User: The target is a histidine kinase from Alphaproteobacteria, possibly just one domain of it.

Target sequence: MNDMVLIVEDELFVVLDLEDLVAEEGLGISAHCGTVAATMRTLDRERPQLAILDVRLPDGEVFPAADRLQEMEIPIIFHSGHANESDLRSRYPDAQICAKPSSPSRLRSAMRKAMAGNS

Starting binder: SLSPEQRRITREIAEILQDAKRGDPDWLRRLAATPIDAEIRRRLRRHAARPGTEDARILREFFRAFP

Computed backbone of the complex, before any changes:
């Protein structure tokens, strides 16, 4: 029932800043995960309403988790400093891309758009 | 900015915080045993002072027990 956000990011202080923004939007946190492996285990147990993903994690790129989220029809926001936007748009046409560093305003706008697009 | 060792420690902290939210009864002991350097501690204190998230609340509980 709660609108729950999955955060996938390995830098603690980025996680904490993202959690603040999620809370300001009146949303809850499903989990935060710092690796692809932890993310895949979380998706085995939980269904978030929205996912915010870094592309590069200590154990590889996030694409297995992003593919599963797309199959589950869960909105994706990529929050990454090293991603090729053209490749991401081609592979995940419905996802939003917020290049690091993104302003709090840009990230909140992306979250609102993602939640409005849930249908 | 963070050294490889600091990055490893902050990832451990993140895991402990997530486990605390999932009901791990040992989270406080685990966080107290983590070798948190002065810079990481300072940034955690700054975040603990912010209202509105469960991680901030957990960090406030930690700093109340281990100032």
């Amino acid at each position: 029932m709660n609108d729950m956000v999955l955060i996938v990011e390995d830098e603690l202080f980025v996680v904490l800043d993202l959690e603040d923004l999620v809370a300001e939007e009146g949303l809850g946190i499903s989990a935060h995960c710092g690796t692809v492996a932890a993310t895949m285990r979380t998706l085995d147990r939980e269904r978030p309403q929205l996912a915010i993903l870094d592309v590069r994690l200590p154990d590889g790129e996030v694409f297995p988790a992003a593919d599963r989220l797309q199959e589950m029809e869960i909105p994706i926001i990529f929050h990454s400093g090293h991603a090729n936007e053209s490749d991401l748009r081609s592979r995940y046409p419905d996802a939003q891309i917020c290049a690091k560093p993104s302003s709090p305003s840009r990230l909140r706008s992306a979250m609102r758009k993602a939640m409005a697009g849930n249908s | 900015s963070l050294s490889p060792e600091q990055r490893r420690i902050t990832r451990e902290i993140a895991e402990i915080l997530q486990d605390a939210k999932r009901g791990d009864p040992d989270w406080l002991r685990r966080l107290a045993a983590t070798p948190i350097d002065a810079e990481i501690r300072r940034r955690l204190r700054r975040h603990a002072a912010r209202p509105g998230t469960e991680d901030a609340r957990i960090l406030r509980e930690f700093f109340r027990a281990f100032p």

Reply: All structures and binding outcomes here are computed predictions, and none is an experimental measurement.

User: True or false: L44K in the binder strengthens predicted binding.

Reply: False; predicted binding is far weaker. L44, in helix 3, packs against target F13, while the mutant has no reliable docked position. A charged lysine is probably a poor partner for that aromatic ring.

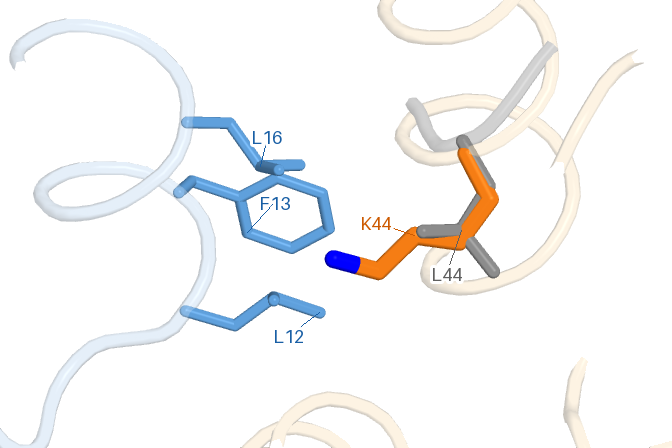
L44K overlaid on the earlier pose near target L12, F13 and L16, with the old side chain gray, the new one orange and target residues blue. Only one of the repeated predictions is pictured each time, with dashes for its possible hydrogen bonds; a bond that most other predictions lack is treated as absent in the text.

User: Do E5R, E12R and F66N together leave the modelled affinity intact?

Reply: Modelled affinity actually rises, making this the running best. Neither the two helix 1 positions nor loop position 66 steadily touches the target, before or after. More positive charge may suit the acidic target surface, but no single mutation can be credited.

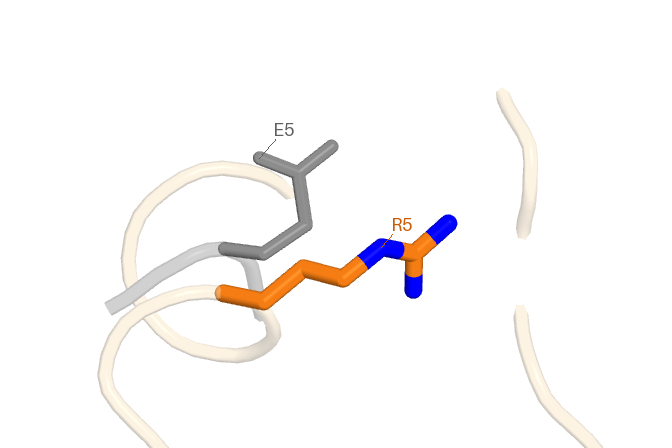
E5R, with no target residue near enough to draw.

User: Would one expect T34V to bind less well than the running best?

Reply: Yes, weaker binding is expected. This loop position has no stable target contact with either side chain. Elsewhere, binder R50 loses a salt bridge to target D17 and gains packing on D20, though the contacts don't show why.

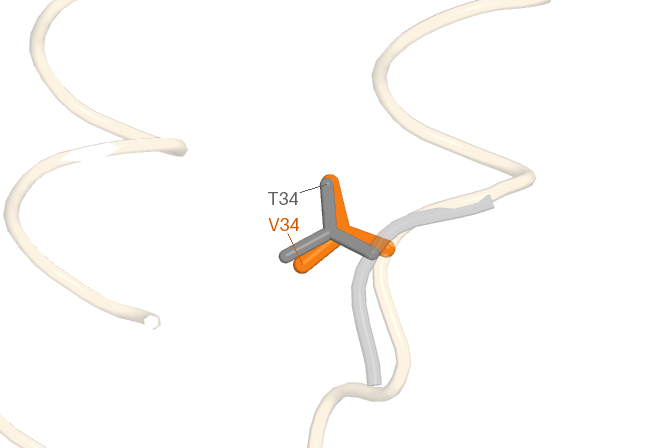
T34V, with no target residue within drawing range.

User: True or false: D55R improves predicted binding.

Reply: False; predicted binding weakens. In helix 4, D55 lies against target L16 and E19 and hydrogen-bonds to H32, despite sharing E19's negative charge. Arginine keeps those contacts and forms a salt bridge with E19, but binder K21 loses its own. The two positive side chains may compete for one partner.

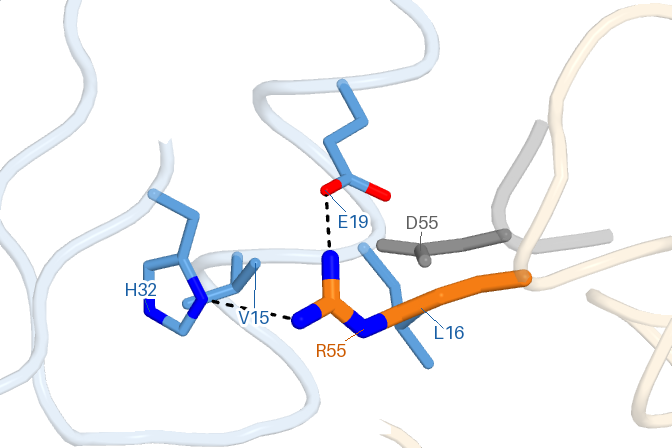
D55R beside target V15, L16, E19 and H32.

User: Does computed affinity hold up with T53M?

Reply: No, it drops steeply. The loop residue T53 rests against target E19, and with methionine the model cannot place the binder with confidence. A long, nonpolar side chain may fit this acidic spot less well than a compact, polar one.

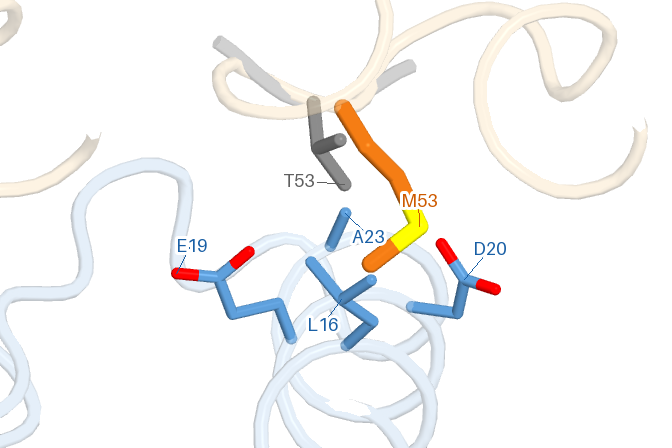
T53M overlaid on the earlier pose near target L16, E19, D20 and A23.

User: Should we anticipate weaker binding from R11A?

Reply: Yes, the prediction is weaker. R11, in helix 1, forms a salt bridge with target D10 and packs against P58; alanine reaches neither. Binder H47 and R50 pick up other contacts, which apparently fail to compensate.

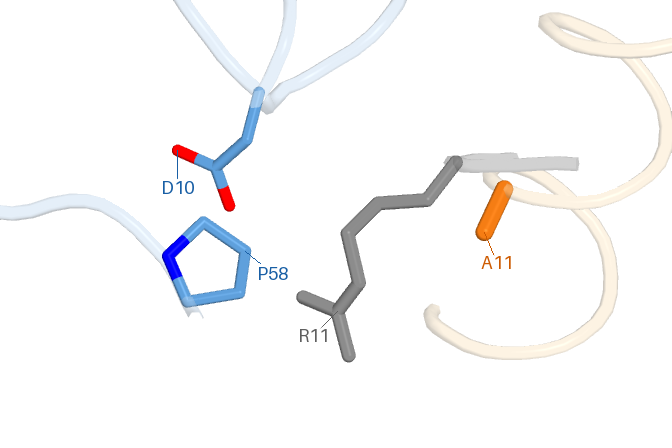
R11A with target D10 and P58.

User: True or false: A14T tightens modelled binding.

Reply: False; modelled binding is much weaker. A14, in helix 1, lightly brushes target L12 and H32. The mutant docks differently, with threonine only grazing target F13. Threonine branches right next to the backbone, which may suit this helical site poorly.

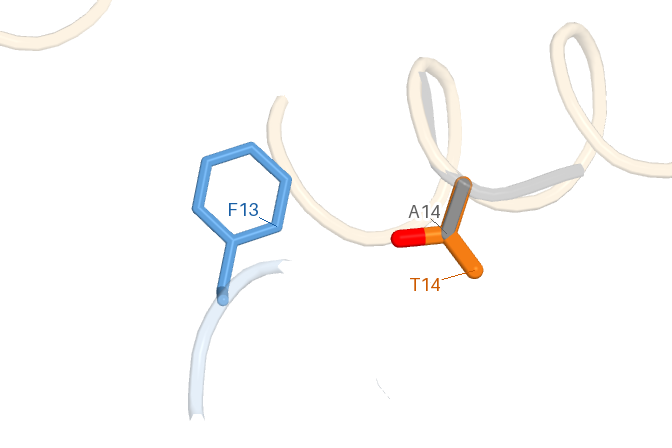
A14T near target F13, with the old binder overlaid on the new pose.

User: Is predicted affinity preserved with D26A?

Reply: It is predicted to increase, so this mutant becomes the running best. Position 26, in helix 2, makes no lasting target contact as either residue. Alanine favors helices and removes a negative charge, either of which might help indirectly.

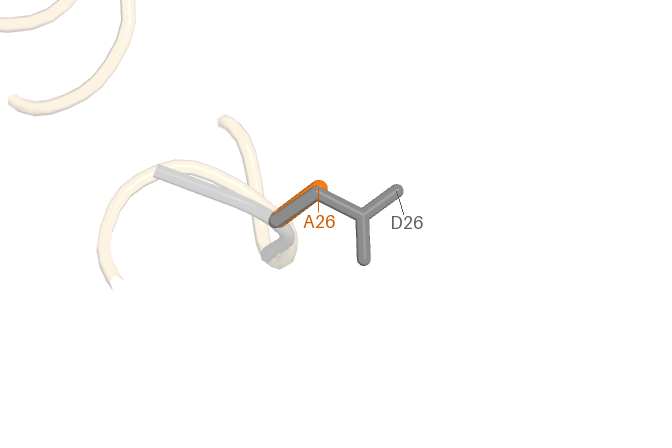
D26A, with no target residue close enough to show.

User: Would the L17K, G52V and D55E mutant be expected to trail the running best?

Reply: Yes, by a wide margin, and no dependable complex is predicted. Beforehand, L17 in helix 1 grazes target L12 and H32, loop residue G52 grazes target A23, and D55 lies against target L16 and E19. Burying lysine, stiffening the loop or extending an acid toward E19 could each hurt; their effects can't be separated.

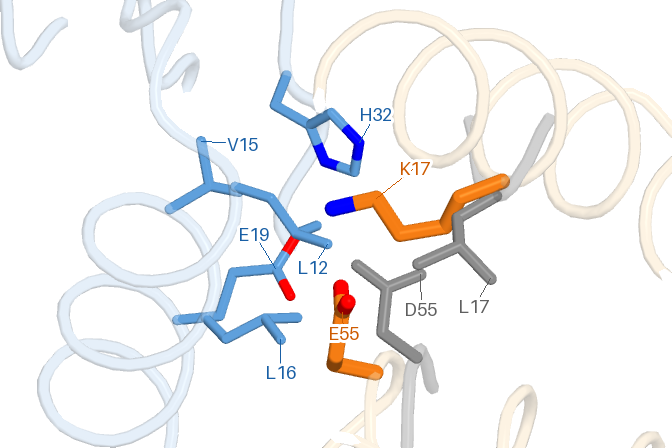
D55E and L17K overlaid on the earlier pose near target L12, V15, L16, E19 and H32.

User: True or false: Q18E strengthens computed binding.

Reply: False; computed binding declines. Q18, in helix 1, packs against target A31 and H32 and hydrogen-bonds to the H32 backbone. Glutamate still packs and hydrogen-bonds with H32, but loses A31 and the backbone bond, plausibly because it lacks the amide's hydrogen donor. Binder K21 and R22 also lose hydrogen bonds to target S30 and T42.

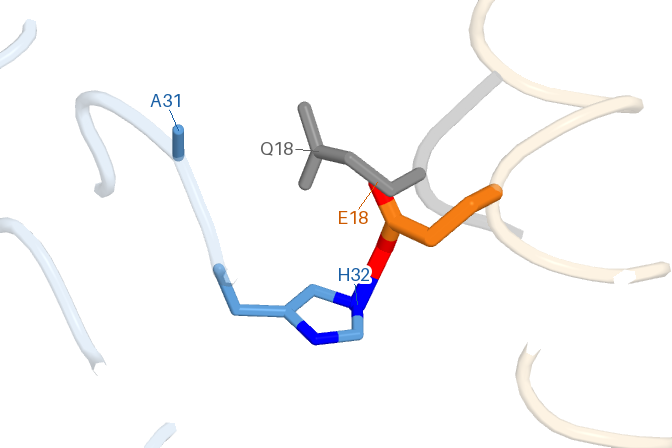
Q18E beside target A31 and H32.

User: Do A14L, K21E and R50Q together leave predicted affinity intact?

Reply: No, predicted affinity falls sharply, and the docking becomes uncertain. In the running best, A14 contacts target L12 and H32. K21, also in helix 1, pairs with target E19 and hydrogen-bonds to H32 and the S30 backbone, while loop residue R50 pairs with target D17 and D20. Losing those salt bridges is a plausible cause, though none of the mutations is isolated.

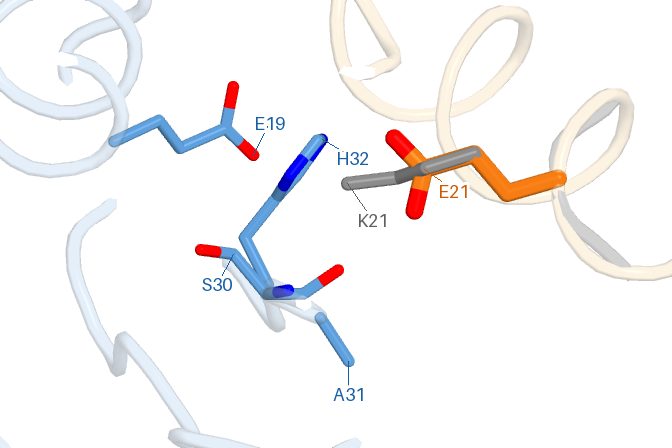
K21E overlaid on the earlier pose near target E19, S30, A31 and H32.

User: Would one anticipate poorer binding with R43F?

Reply: Yes, far poorer binding is anticipated. R43, in helix 3, lies against target F13, and the mutant finds no convincing pose. Two aromatic rings might seem a natural pair, but arginine's flexibility and charge may matter more here.

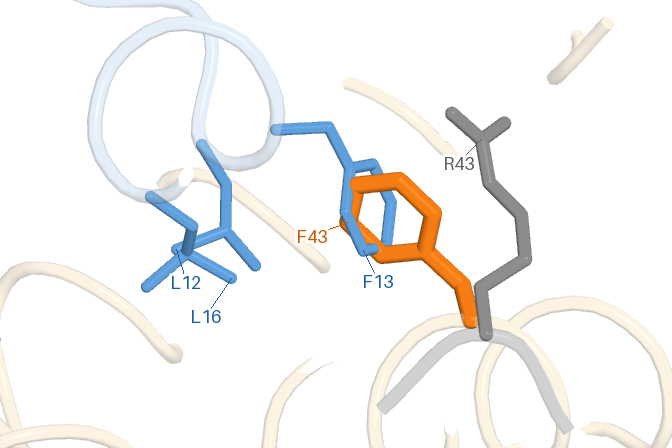
R43F overlaid on the earlier pose near target L12, F13 and L16.

User: True or false: Q18M improves modelled binding.

Reply: False; modelled binding suffers a large drop. Methionine still packs against target H32, but gives up A31 and the backbone hydrogen bond. As with glutamate, binder K21 and R22 lose their bonds to target S30 and T42. Both mutants suggest that glutamine's amide anchors this side of the interface.

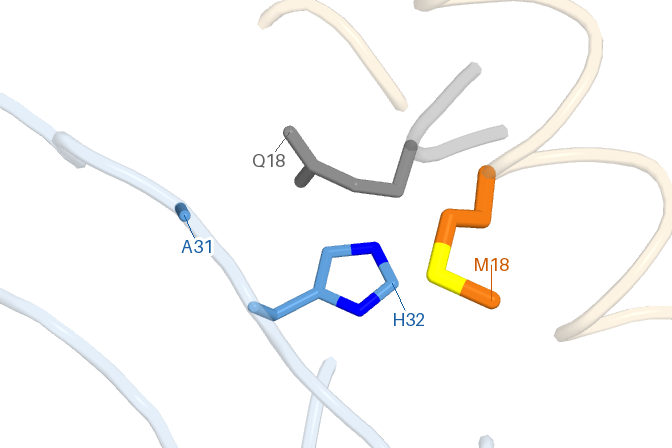
Q18M beside target A31 and H32.

User: Does D55S maintain the computed affinity?

Reply: Computed affinity goes up, and this is the new running best. Serine gives up aspartate's packing on target L16 and E19 and hydrogen-bonds to E19 instead. A small, neutral hydroxyl probably relieves the charge repulsion without displacing binder K21, as arginine seemed to. Binder Q18 also gains another hydrogen bond to target H32.

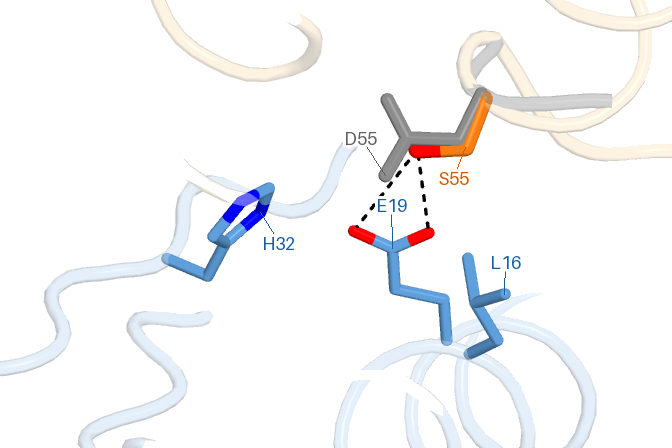
D55S with target L16, E19 and H32.

User: Is the I40W, R43Y and T53R mutant expected to bind less well than the running best?

Reply: Yes, much less well, with no trustworthy binding mode predicted. I40 and R43 in helix 3 had packed against target F13, and T53 against target E19 and D20. Bulkier residues may crowd both patches. That fits R43F and T53M, but the blame can't be divided here.

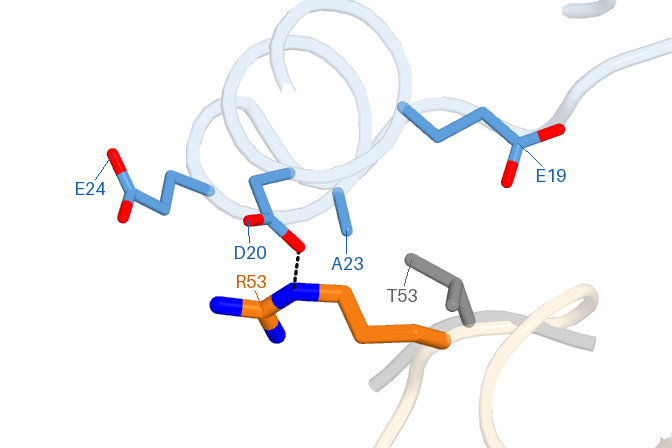
T53R near target E19, D20, A23 and E24.

User: True or false: A14M strengthens predicted binding.

Reply: False; predicted binding is essentially unchanged, and the running best keeps alanine. Methionine retains the hydrogen bond from the binder backbone to target H32 and adds packing against target D10, L12 and V15, to no clear benefit. Since this longer, unbranched residue fits, threonine's trouble probably lies in shape or polarity rather than size.

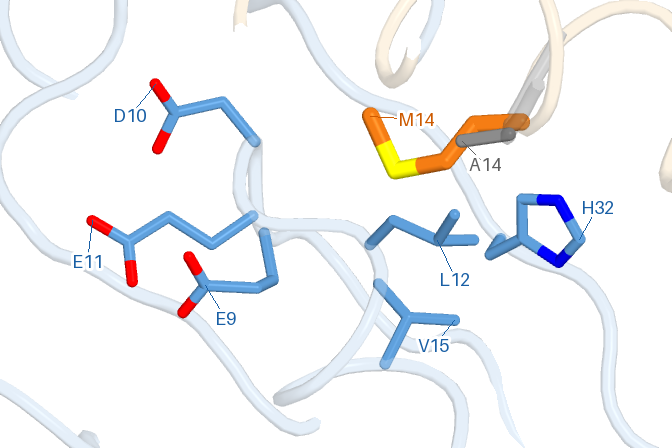
A14M among target E9, D10, E11, L12, V15 and H32.

User: Does R7K leave the modelled affinity intact?

Reply: Yes, modelled affinity is about the same, so R7 stays. Neither side chain at this helix 1 position holds a target contact, and the positive charge is conserved.

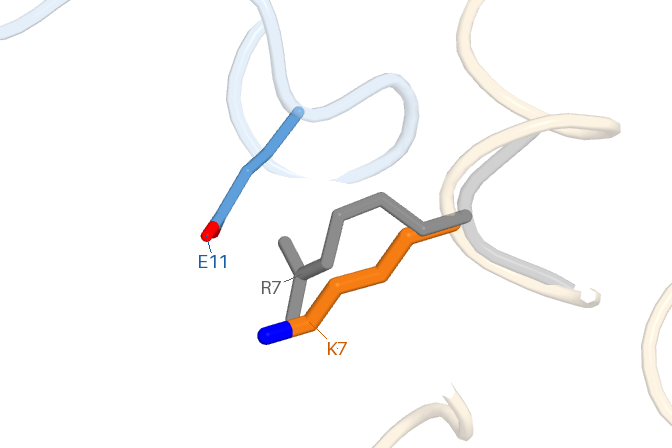
R7K near target E11.

User: Would one expect R50N to bind less well than the running best?

Reply: Yes, much weaker binding is expected. R50 reaches from its loop to form a salt bridge with target D20, and the mutant has no well-defined placement. Asparagine is short and neutral, so it probably cannot replace that link.

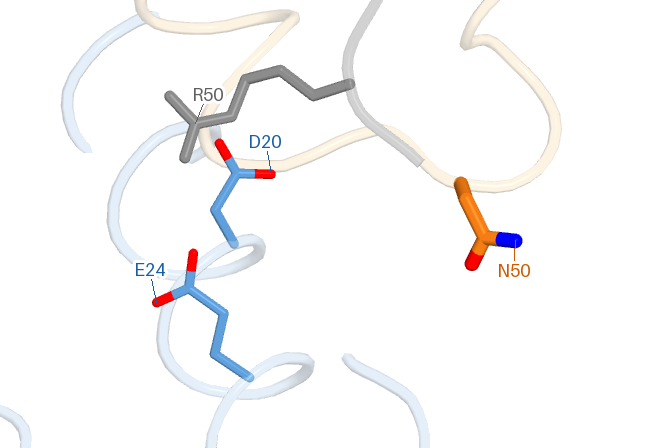
R50N overlaid on the earlier pose near target D20 and E24.

User: Which design is best overall, and what does this target want from a binder?

Reply: The best carries E5R, E12R, F66N, D26A and D55S. It is predicted to bind far better than the starting design, with a confidently modelled interface.

Final binder: SLSPRQRRITRRIAEILQDAKRGDPAWLRRLAATPIDAEIRRRLRRHAARPGTESARILREFFRANP

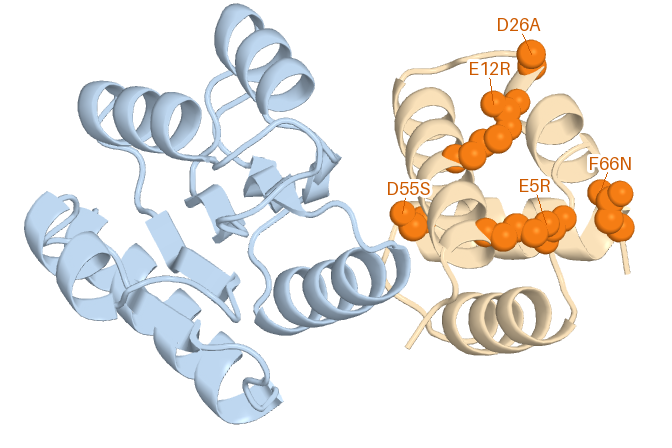
The whole final complex, with the target pale blue, the binder pale orange and side chains that differ from the start as orange spheres.

The predictions favor close packing over the target's hydrophobic L12, F13 and L16. Binder T10 and I13 cover L12, binder I40, R43 and L44 meet F13, and binder H47 lies on L16. Position 44 appears to need a nonpolar side chain, and position 43 prefers arginine to phenylalanine.

Around that patch, they favor long, positive side chains paired with the target's acids: binder R11 with D10, K21 with E19, and R50 with D20. Glutamine is preferred at binder position 18, where it hydrogen-bonds to the backbone of target H32. Near target E19, small polar residues do best, with threonine at 53 and serine at 55. Position 14 accepts alanine or methionine, and a less acidic surface away from the interface may also help.

The predictions argue against lysine at 44, threonine at 14, methionine at 18 or 53, an acid at 18, and either charge at 55. They also disfavor removing the arginines at 11 and 50, and even valine at 34, outside the interface.